Designing a minibinder for prefoldin subunit beta

A phenylalanine on a target strand sits at the heart of this site, offering its backbone for hydrogen bonds and its ring for packing. The target is prefoldin subunit beta from Methanoculleus marisnigri, and the binder has 90 residues. All structures and binding effects here are predicted by computer, not measured.

Target sequence: MENIPPKVQNQLAMLQQMQQQLQTVVSQKGQYELTIREARRAVEDLADVPEDAAVFMNVGSVMMQKSKEQVLASLNERIETLELRVKSLEKQEKALQGRFEQLSSQIRGALEGKQQPPGPA

Starting binder: GIETTKKTVDAGNYIITFIIEEEGDEVKITVIERDKKTGEEEIAFIFPFKAPPPDKPQKFYFIKPSGPAFKIAKKILKEEFNIEVVKINQ

Predicted complex (target, then binder):
């Protein structure tokens, strides 16, 4: 294989950086999606809990009593917030994928141009 | 007045102390963990609650409770207060 031109070497480095950025976005999205699933399961489990039940959650070092209504409101608000963040990360993921494909095409074109047969003199 | 009970449990590397304060039906359990090597103490958690009538079993629902101190607290709640612990999202 012949030497890769310096411009293409820079483009390959940029492509690698975009892959790392994409992995970060996907990983962050996965973390939020897991948290959403856990919160939704808690909401489902609370459906069988009486409305006047004693529900306890940690506030710092104190296990504080809260109403079922208070806990459900908190969980639903967190789900809604995280769903918006996932949607934002999905847009970032698509934009990075598009830029990645565009740069890949540029690199492929540059390498094909280097291997182009000599023209007639 | 306040009626105070102290329970101590050896949990391997830690000694766990439960301080149970009762005034009428108002209960506060303070849980302290002591590191056996250093002697350092830390409050693991504080749990204020209203004790149910002794003839009516009650359920307390906990969001993501964990740890060895909580396992012992669950036993105390069942045996001393007739409270069944129900864990949510576990």
């Amino acid at each position: 294989m012949e030497n890769i031109p310096p411009k293409v070497q820079n483009q390959l480095a940029m492509l690698q950086q975009m892959q790392q950025q994409l992995q970060t976005v996907v990983s962050q999205k996965g973390q939020y999606e897991l948290t959403i699933r856990e919160a939704r399961r808690a909401v489902e489990d609370l459906a069988d809990v009486p409305e006047d039940a004693a529900v306890f959650m940690n506030v710092g070092s104190v296990m504080m009593q809260k109403s079922k209504e208070q806990v459900l409101a908190s969980l639903n608000e967190r789900i809604e917030t995280l769903e918006l963040r996932v949607k934002s990360l999905e847009k970032q993921e698509k934009a990075l994928q598009g830029r990645f494909e565009q740069l890949s095409s540029q690199i492929r074109g540059a390498l094909e141009g280097k291997q182009q047969p000599p023209g007639p003199a | 007045g306040i009626e105070t009970t102290k329970k101590t449990v050896d949990a391997g590397n830690y000694i766990i102390t439960f301080i149970i304060e009762e005034e009428g039906d108002e209960v506060k359990i303070t849980v302290i963990e002591r590191d056996k090597k250093t002697g350092e103490e830390e409050i693991a958690f504080i749990f204020p609650f209203k004790a149910p009538p002794p003839d009516k079993p009650q359920k307390f629902y906990f969001i993501k409770p964990s740890g060895p101190a909580f396992k012992i607290a669950k036993k105390i709640l069942k045996e001393e207060f007739n409270i069944e612990v129900v864990k949510i999202n576990q």

At the start, binder strand 5 pairs with the backbone of target Ala54 and Phe56, while strand 4 pairs with target Ser61 and Met63. Binder phenylalanines gather around target Phe56 and Met63, and binder Lys64, Ile88 and Asn89 reach a neighbouring target helix. All mutations are in the binder.

Round 1. Isoleucine 63 goes to valine, isoleucine 88 to methionine and glutamine 90 to tyrosine. Ile63, on strand 5, touches target Val55 and Met57; Ile88, on strand 6, touches Ala42 and Leu46; Gln90 has no lasting partner. The predicted call: binding is flat, so the starting design stays. Tyr90 reaches target Ala39, Leu75 and Arg78, but Val63 loses Val55 and Met88 loses Ala42, so gains and losses may cancel.

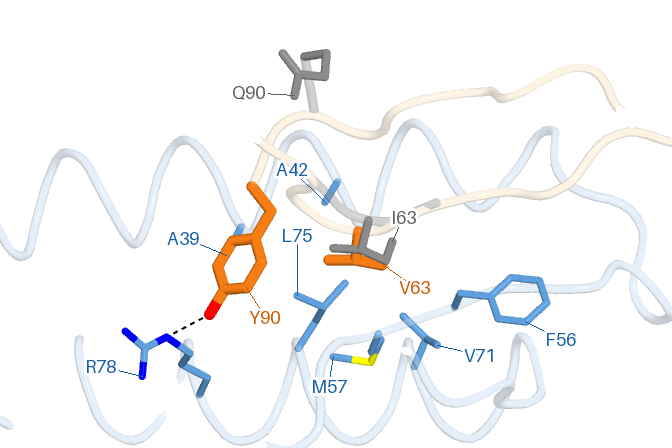
Isoleucine 63 to valine and glutamine 90 to tyrosine, with old side chains gray, new ones orange, and target residues including Met57, Leu75 and Arg78 blue. Only one of the repeated predictions is pictured each time, with dashes for its possible hydrogen bonds; the description keeps to bonds found in a majority of the models.

Round 2. Isoleucine 63 to valine now comes with lysine 64 to leucine, at a loop position that forms a salt bridge with target Glu38. This variant's predicted grip is tighter, making it the best design so far. Val63 trades target Val55 for Val71 and Leu75, and Leu64 rests against Glu38. Nonpolar packing on the target helices may outweigh the salt bridge, though neither mutation can be credited alone.

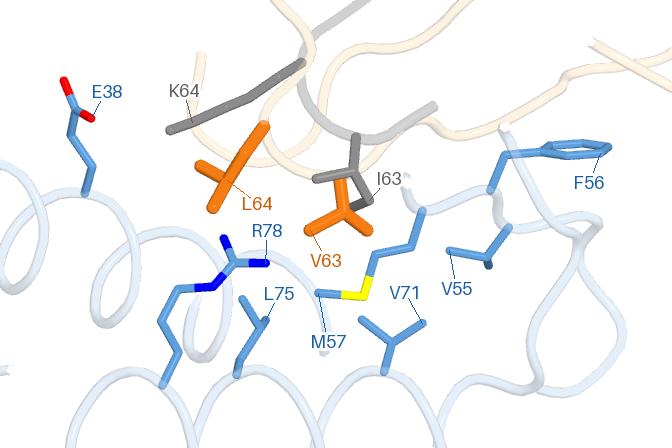
Isoleucine 63 to valine and lysine 64 to leucine, with target Glu38, Val55, Val71 and Leu75.

Round 3. Leucine 64, which lies against target Glu38, goes to glutamine; away from the interface, lysine 37 goes to glutamate and isoleucine 72 to alanine. Following these mutations, the modelled complex is about equally stable, and none is kept. Gln64 only grazes the target helices and binder Val63 loses its packing, so the contacts do not explain the tie.

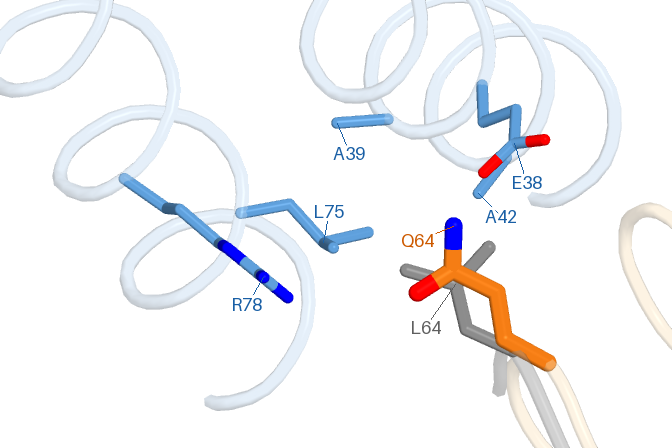
Leucine 64 to glutamine, with target Glu38, Ala39, Ala42 and Leu75.

Round 4. Phenylalanine 45, on strand 4 against target Met63, goes to methionine, and valine 63, against target Met57, Val71 and Leu75, returns to isoleucine. The computed call is flat binding, and neither is retained. Ile63 adds target Val55, while Met45 only brushes Ser61 and Met63. Better packing in one place may offset poorer packing in another.

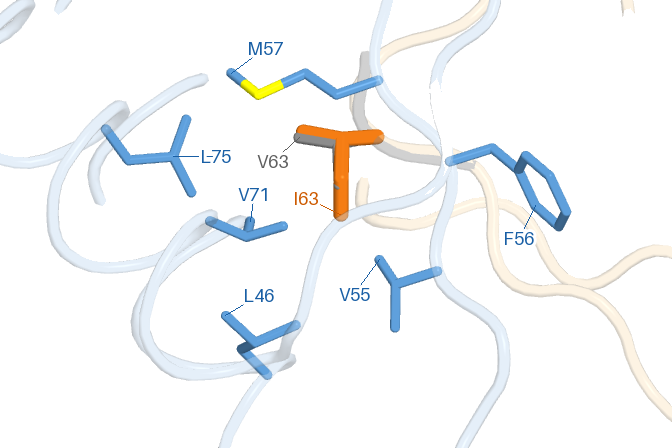
Valine 63 to isoleucine, with target Val55, Met57, Val71 and Leu75.

Round 5. Valine 63 to isoleucine, in the same nonpolar patch, is joined by leucine 77 to methionine in helix 1 and valine 86 to asparagine in strand 6, both without steady target contacts. The predicted grip is far looser, and the variant is dropped. Ile63 keeps only its backbone bond to target Phe56, and binder Leu64 shifts from target Glu38 to Met63. Since isoleucine is tolerated in round 4, the other mutations may disturb the binder's fold; asparagine generally suits strands less well than valine.

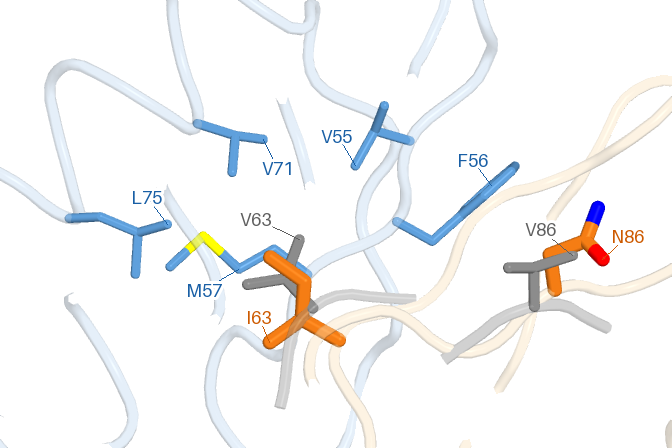
Valine 63 to isoleucine and valine 86 to asparagine, with target Phe56, Met57, Val71 and Leu75.

Round 6. Valine 63 goes to isoleucine and leucine 64 to asparagine, changing the residues against the target's Met57 patch and Glu38. Following this pair, the complex is predicted to be less stable, so the round 2 design stands. Ile63 still packs well, but Asn64 scarcely reaches Glu38. Weaker contact there may contribute, although the two effects are not separated.

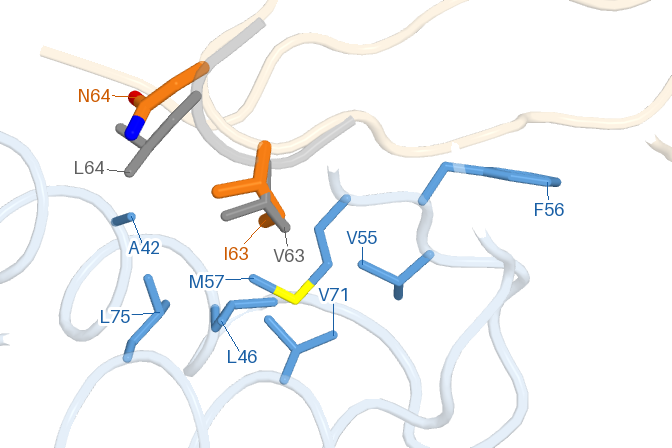
Valine 63 to isoleucine and leucine 64 to asparagine, with target Leu46, Val55, Met57 and Val71.

Round 7. Proline 65 goes to alanine, isoleucine 72 to alanine and asparagine 89 to glycine. Only Asn89, in a loop, touches the target, at Ala42. Here is the predicted call: binding is up, and all three enter the best design so far. The Gly89 backbone forms a hydrogen bond with target Asp45. Gaining glycine and losing proline may let the loops settle more comfortably, but the credit belongs to the set.

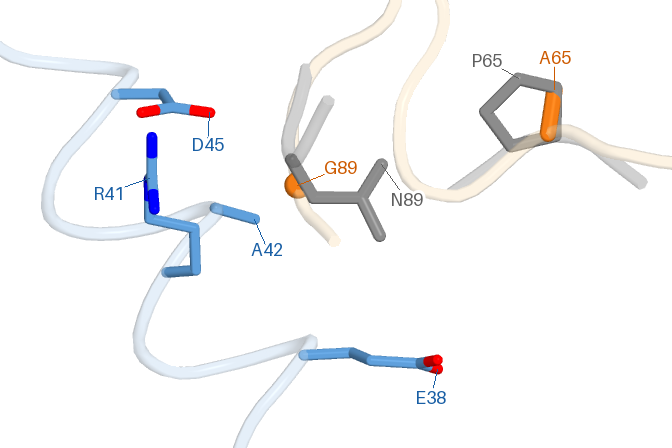
Asparagine 89 to glycine and proline 65 to alanine, with target Glu38, Arg41, Ala42 and Asp45.

Round 8. Phenylalanine 47, on strand 4 against target Phe56 and Met63, goes to leucine. Off the interface, threonine 8 goes to valine and lysine 37 to glutamate. The modelled grip is no tighter or looser, and the round 7 design remains. Leu47 keeps Phe56 but loses Met63, suggesting that an aromatic ring is dispensable here.

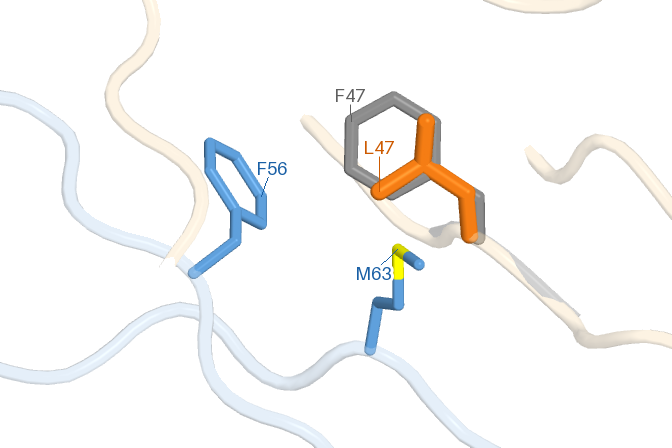
Phenylalanine 47 to leucine, with target Phe56 and Met63.

Round 9. Phenylalanine 47 to leucine recurs at the same patch, with glutamate 22 to glutamine and isoleucine 76 to leucine, both outside the interface. Afterwards the computed complex is about as stable, and nothing carries forward. This time Leu47 touches both target Phe56 and Met63, so leucine appears able to do the ring's job.

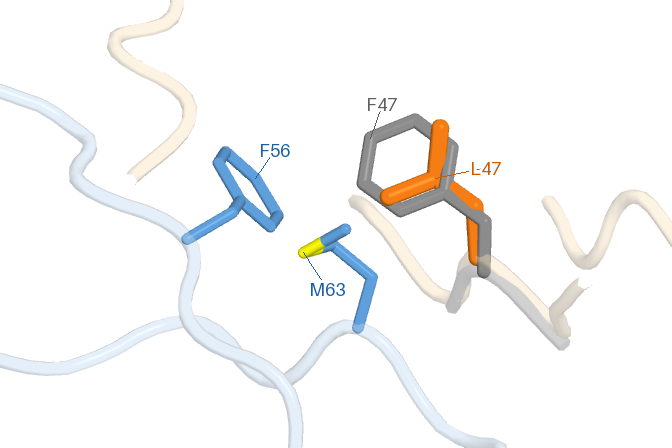
Phenylalanine 47 to leucine, beside target Phe56 and Met63.

Round 10. Asparagine 13, in a loop, goes to aspartate, and lysine 71, in helix 1, to glutamate; neither has a regular target partner. The call on predicted binding is flat, and both are set aside. The new side chains also stay clear of the target, which probably explains why the added negative charge matters little.

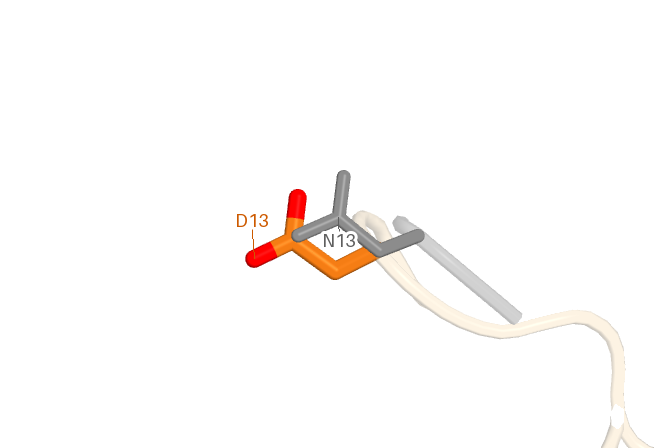
Asparagine 13 to aspartate, with no target residue near enough to draw.

Round 11. Phenylalanine 47, against target Phe56 and Met63, again goes to leucine, now with lysine 6 to threonine and lysine 87 to phenylalanine at strand positions off the interface. The predicted grip is slightly tighter, and this becomes the best design so far. Leu47 holds only Phe56, while Thr6 and Phe87 make no steady contact. Binder Leu64, Phe70 and Ile88 gain target Ala39, Met63 and Leu46 respectively, as contacts with Pro50 and Met57 lapse. Given the ties in rounds 8 and 9, the small gain may be an indirect effect of the combination.

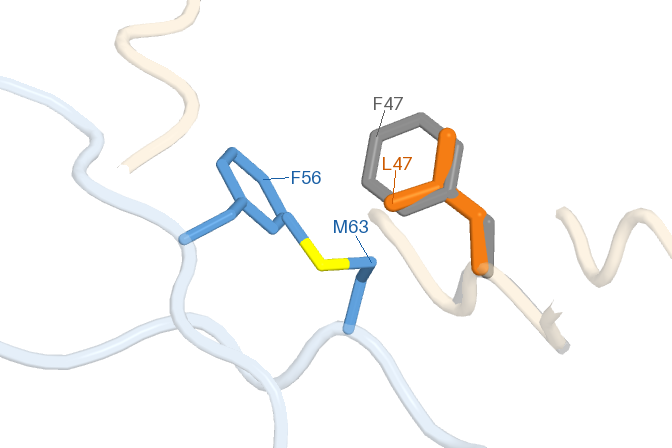
Phenylalanine 47 to leucine, shown with target Phe56 and Met63.

Round 12. Glutamate 40 goes to lysine, leucine 47 to valine and leucine 64 to glutamine. Glu40 has no partner, Leu47 touches target Phe56, and Leu64 now covers target Glu38, Ala39, Ala42 and Leu75. Following these mutations, predicted stability is about equal, and they are not adopted. Val47 reaches both Phe56 and Met63, perhaps compensating for Gln64, which merely skims the helices.

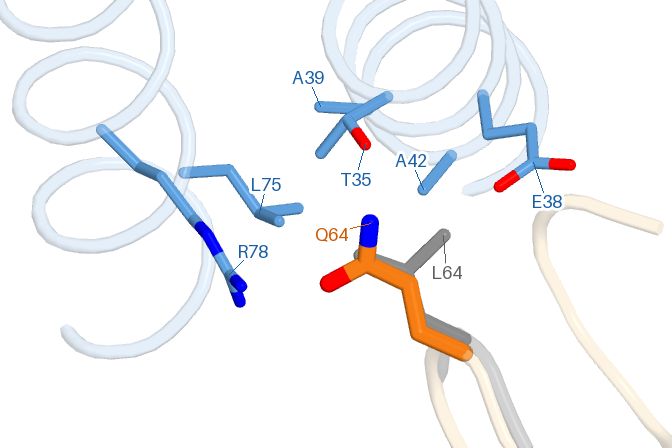
Leucine 64 to glutamine, with target Thr35, Glu38, Ala39, Leu75 and Arg78.

Round 13. Leucine 64, on that same helical surface, goes to asparagine, alongside lysine 71 to glutamate and leucine 77 to methionine, both off the interface. The computed call: binding is flat, leaving the round 11 design in place. Asn64 packs against target Glu38 and forms a hydrogen bond to its backbone. That bond, absent in round 6, may make up for lost nonpolar contact.

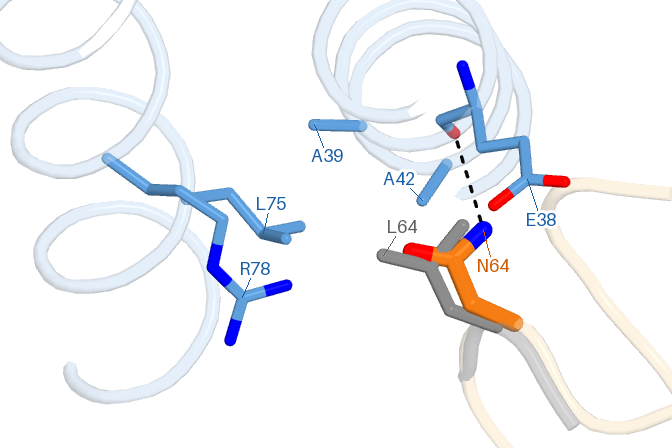
Leucine 64 to asparagine, with target Glu38, Ala39, Ala42 and Leu75.

Round 14. Proline 48 goes to glutamine, tyrosine 61 to leucine and leucine 64 to isoleucine. Pro48 touches target Val62, Tyr61 on strand 5 touches Val49, Ala53 and Val55, and Leu64 lies on the helices. The expected grip is much as before, and the variant is not kept. Gln48 loses Val62, but Leu61 preserves the backbone pairing and most of the packing, and Ile64 still covers target Glu38, Ala39 and Ala42. Those similar nonpolar contacts probably suffice.

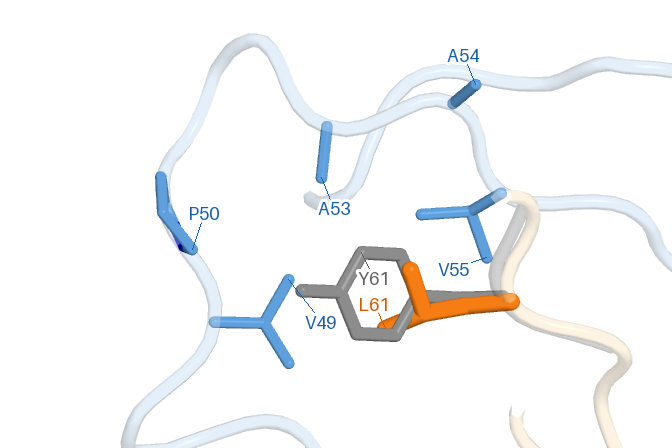
Tyrosine 61 to leucine, with target Val49, Ala53, Ala54 and Val55.

The best design overall is that of round 11, predicted to bind far better than the start. It carries lysine 6 to threonine, phenylalanine 47 to leucine, isoleucine 63 to valine, lysine 64 to leucine, proline 65 to alanine, isoleucine 72 to alanine, lysine 87 to phenylalanine and asparagine 89 to glycine.

Final binder: GIETTTKTVDAGNYIITFIIEEEGDEVKITVIERDKKTGEEEIAFILPFKAPPPDKPQKFYFVLASGPAFKAAKKILKEEFNIEVVFIGQ

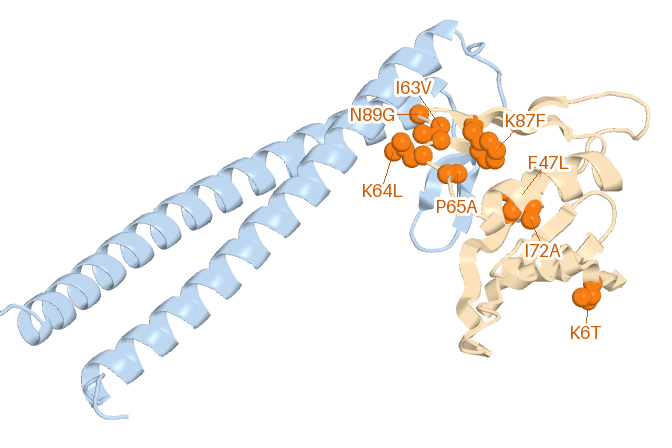
The whole final complex, with the target pale blue, the binder pale orange and side chains that differ from the start as orange spheres.

The predictions favor a binder that pairs its backbone with the target strands through positions 46, 61 and 63, and surrounds target Phe56 and Met63 with nonpolar side chains. Phenylalanines at binder positions 45, 49, 60, 62 and 70 supply that cover. Smaller nonpolar residues are tolerated at 47, as is leucine at 61.

Against the target helices, the favored combination is valine at binder position 63, leucine at 64, a nonpolar residue at 88 and glycine at 89, whose backbone reaches target Asp45. Position 64 also accepts isoleucine and, in some combinations, a neutral polar residue. The combinations to avoid, on these predictions, are isoleucine 63 with asparagine 64 and, above all, isoleucine 63 with methionine 77 and asparagine 86, a reminder that residues off the interface may still help hold it in shape.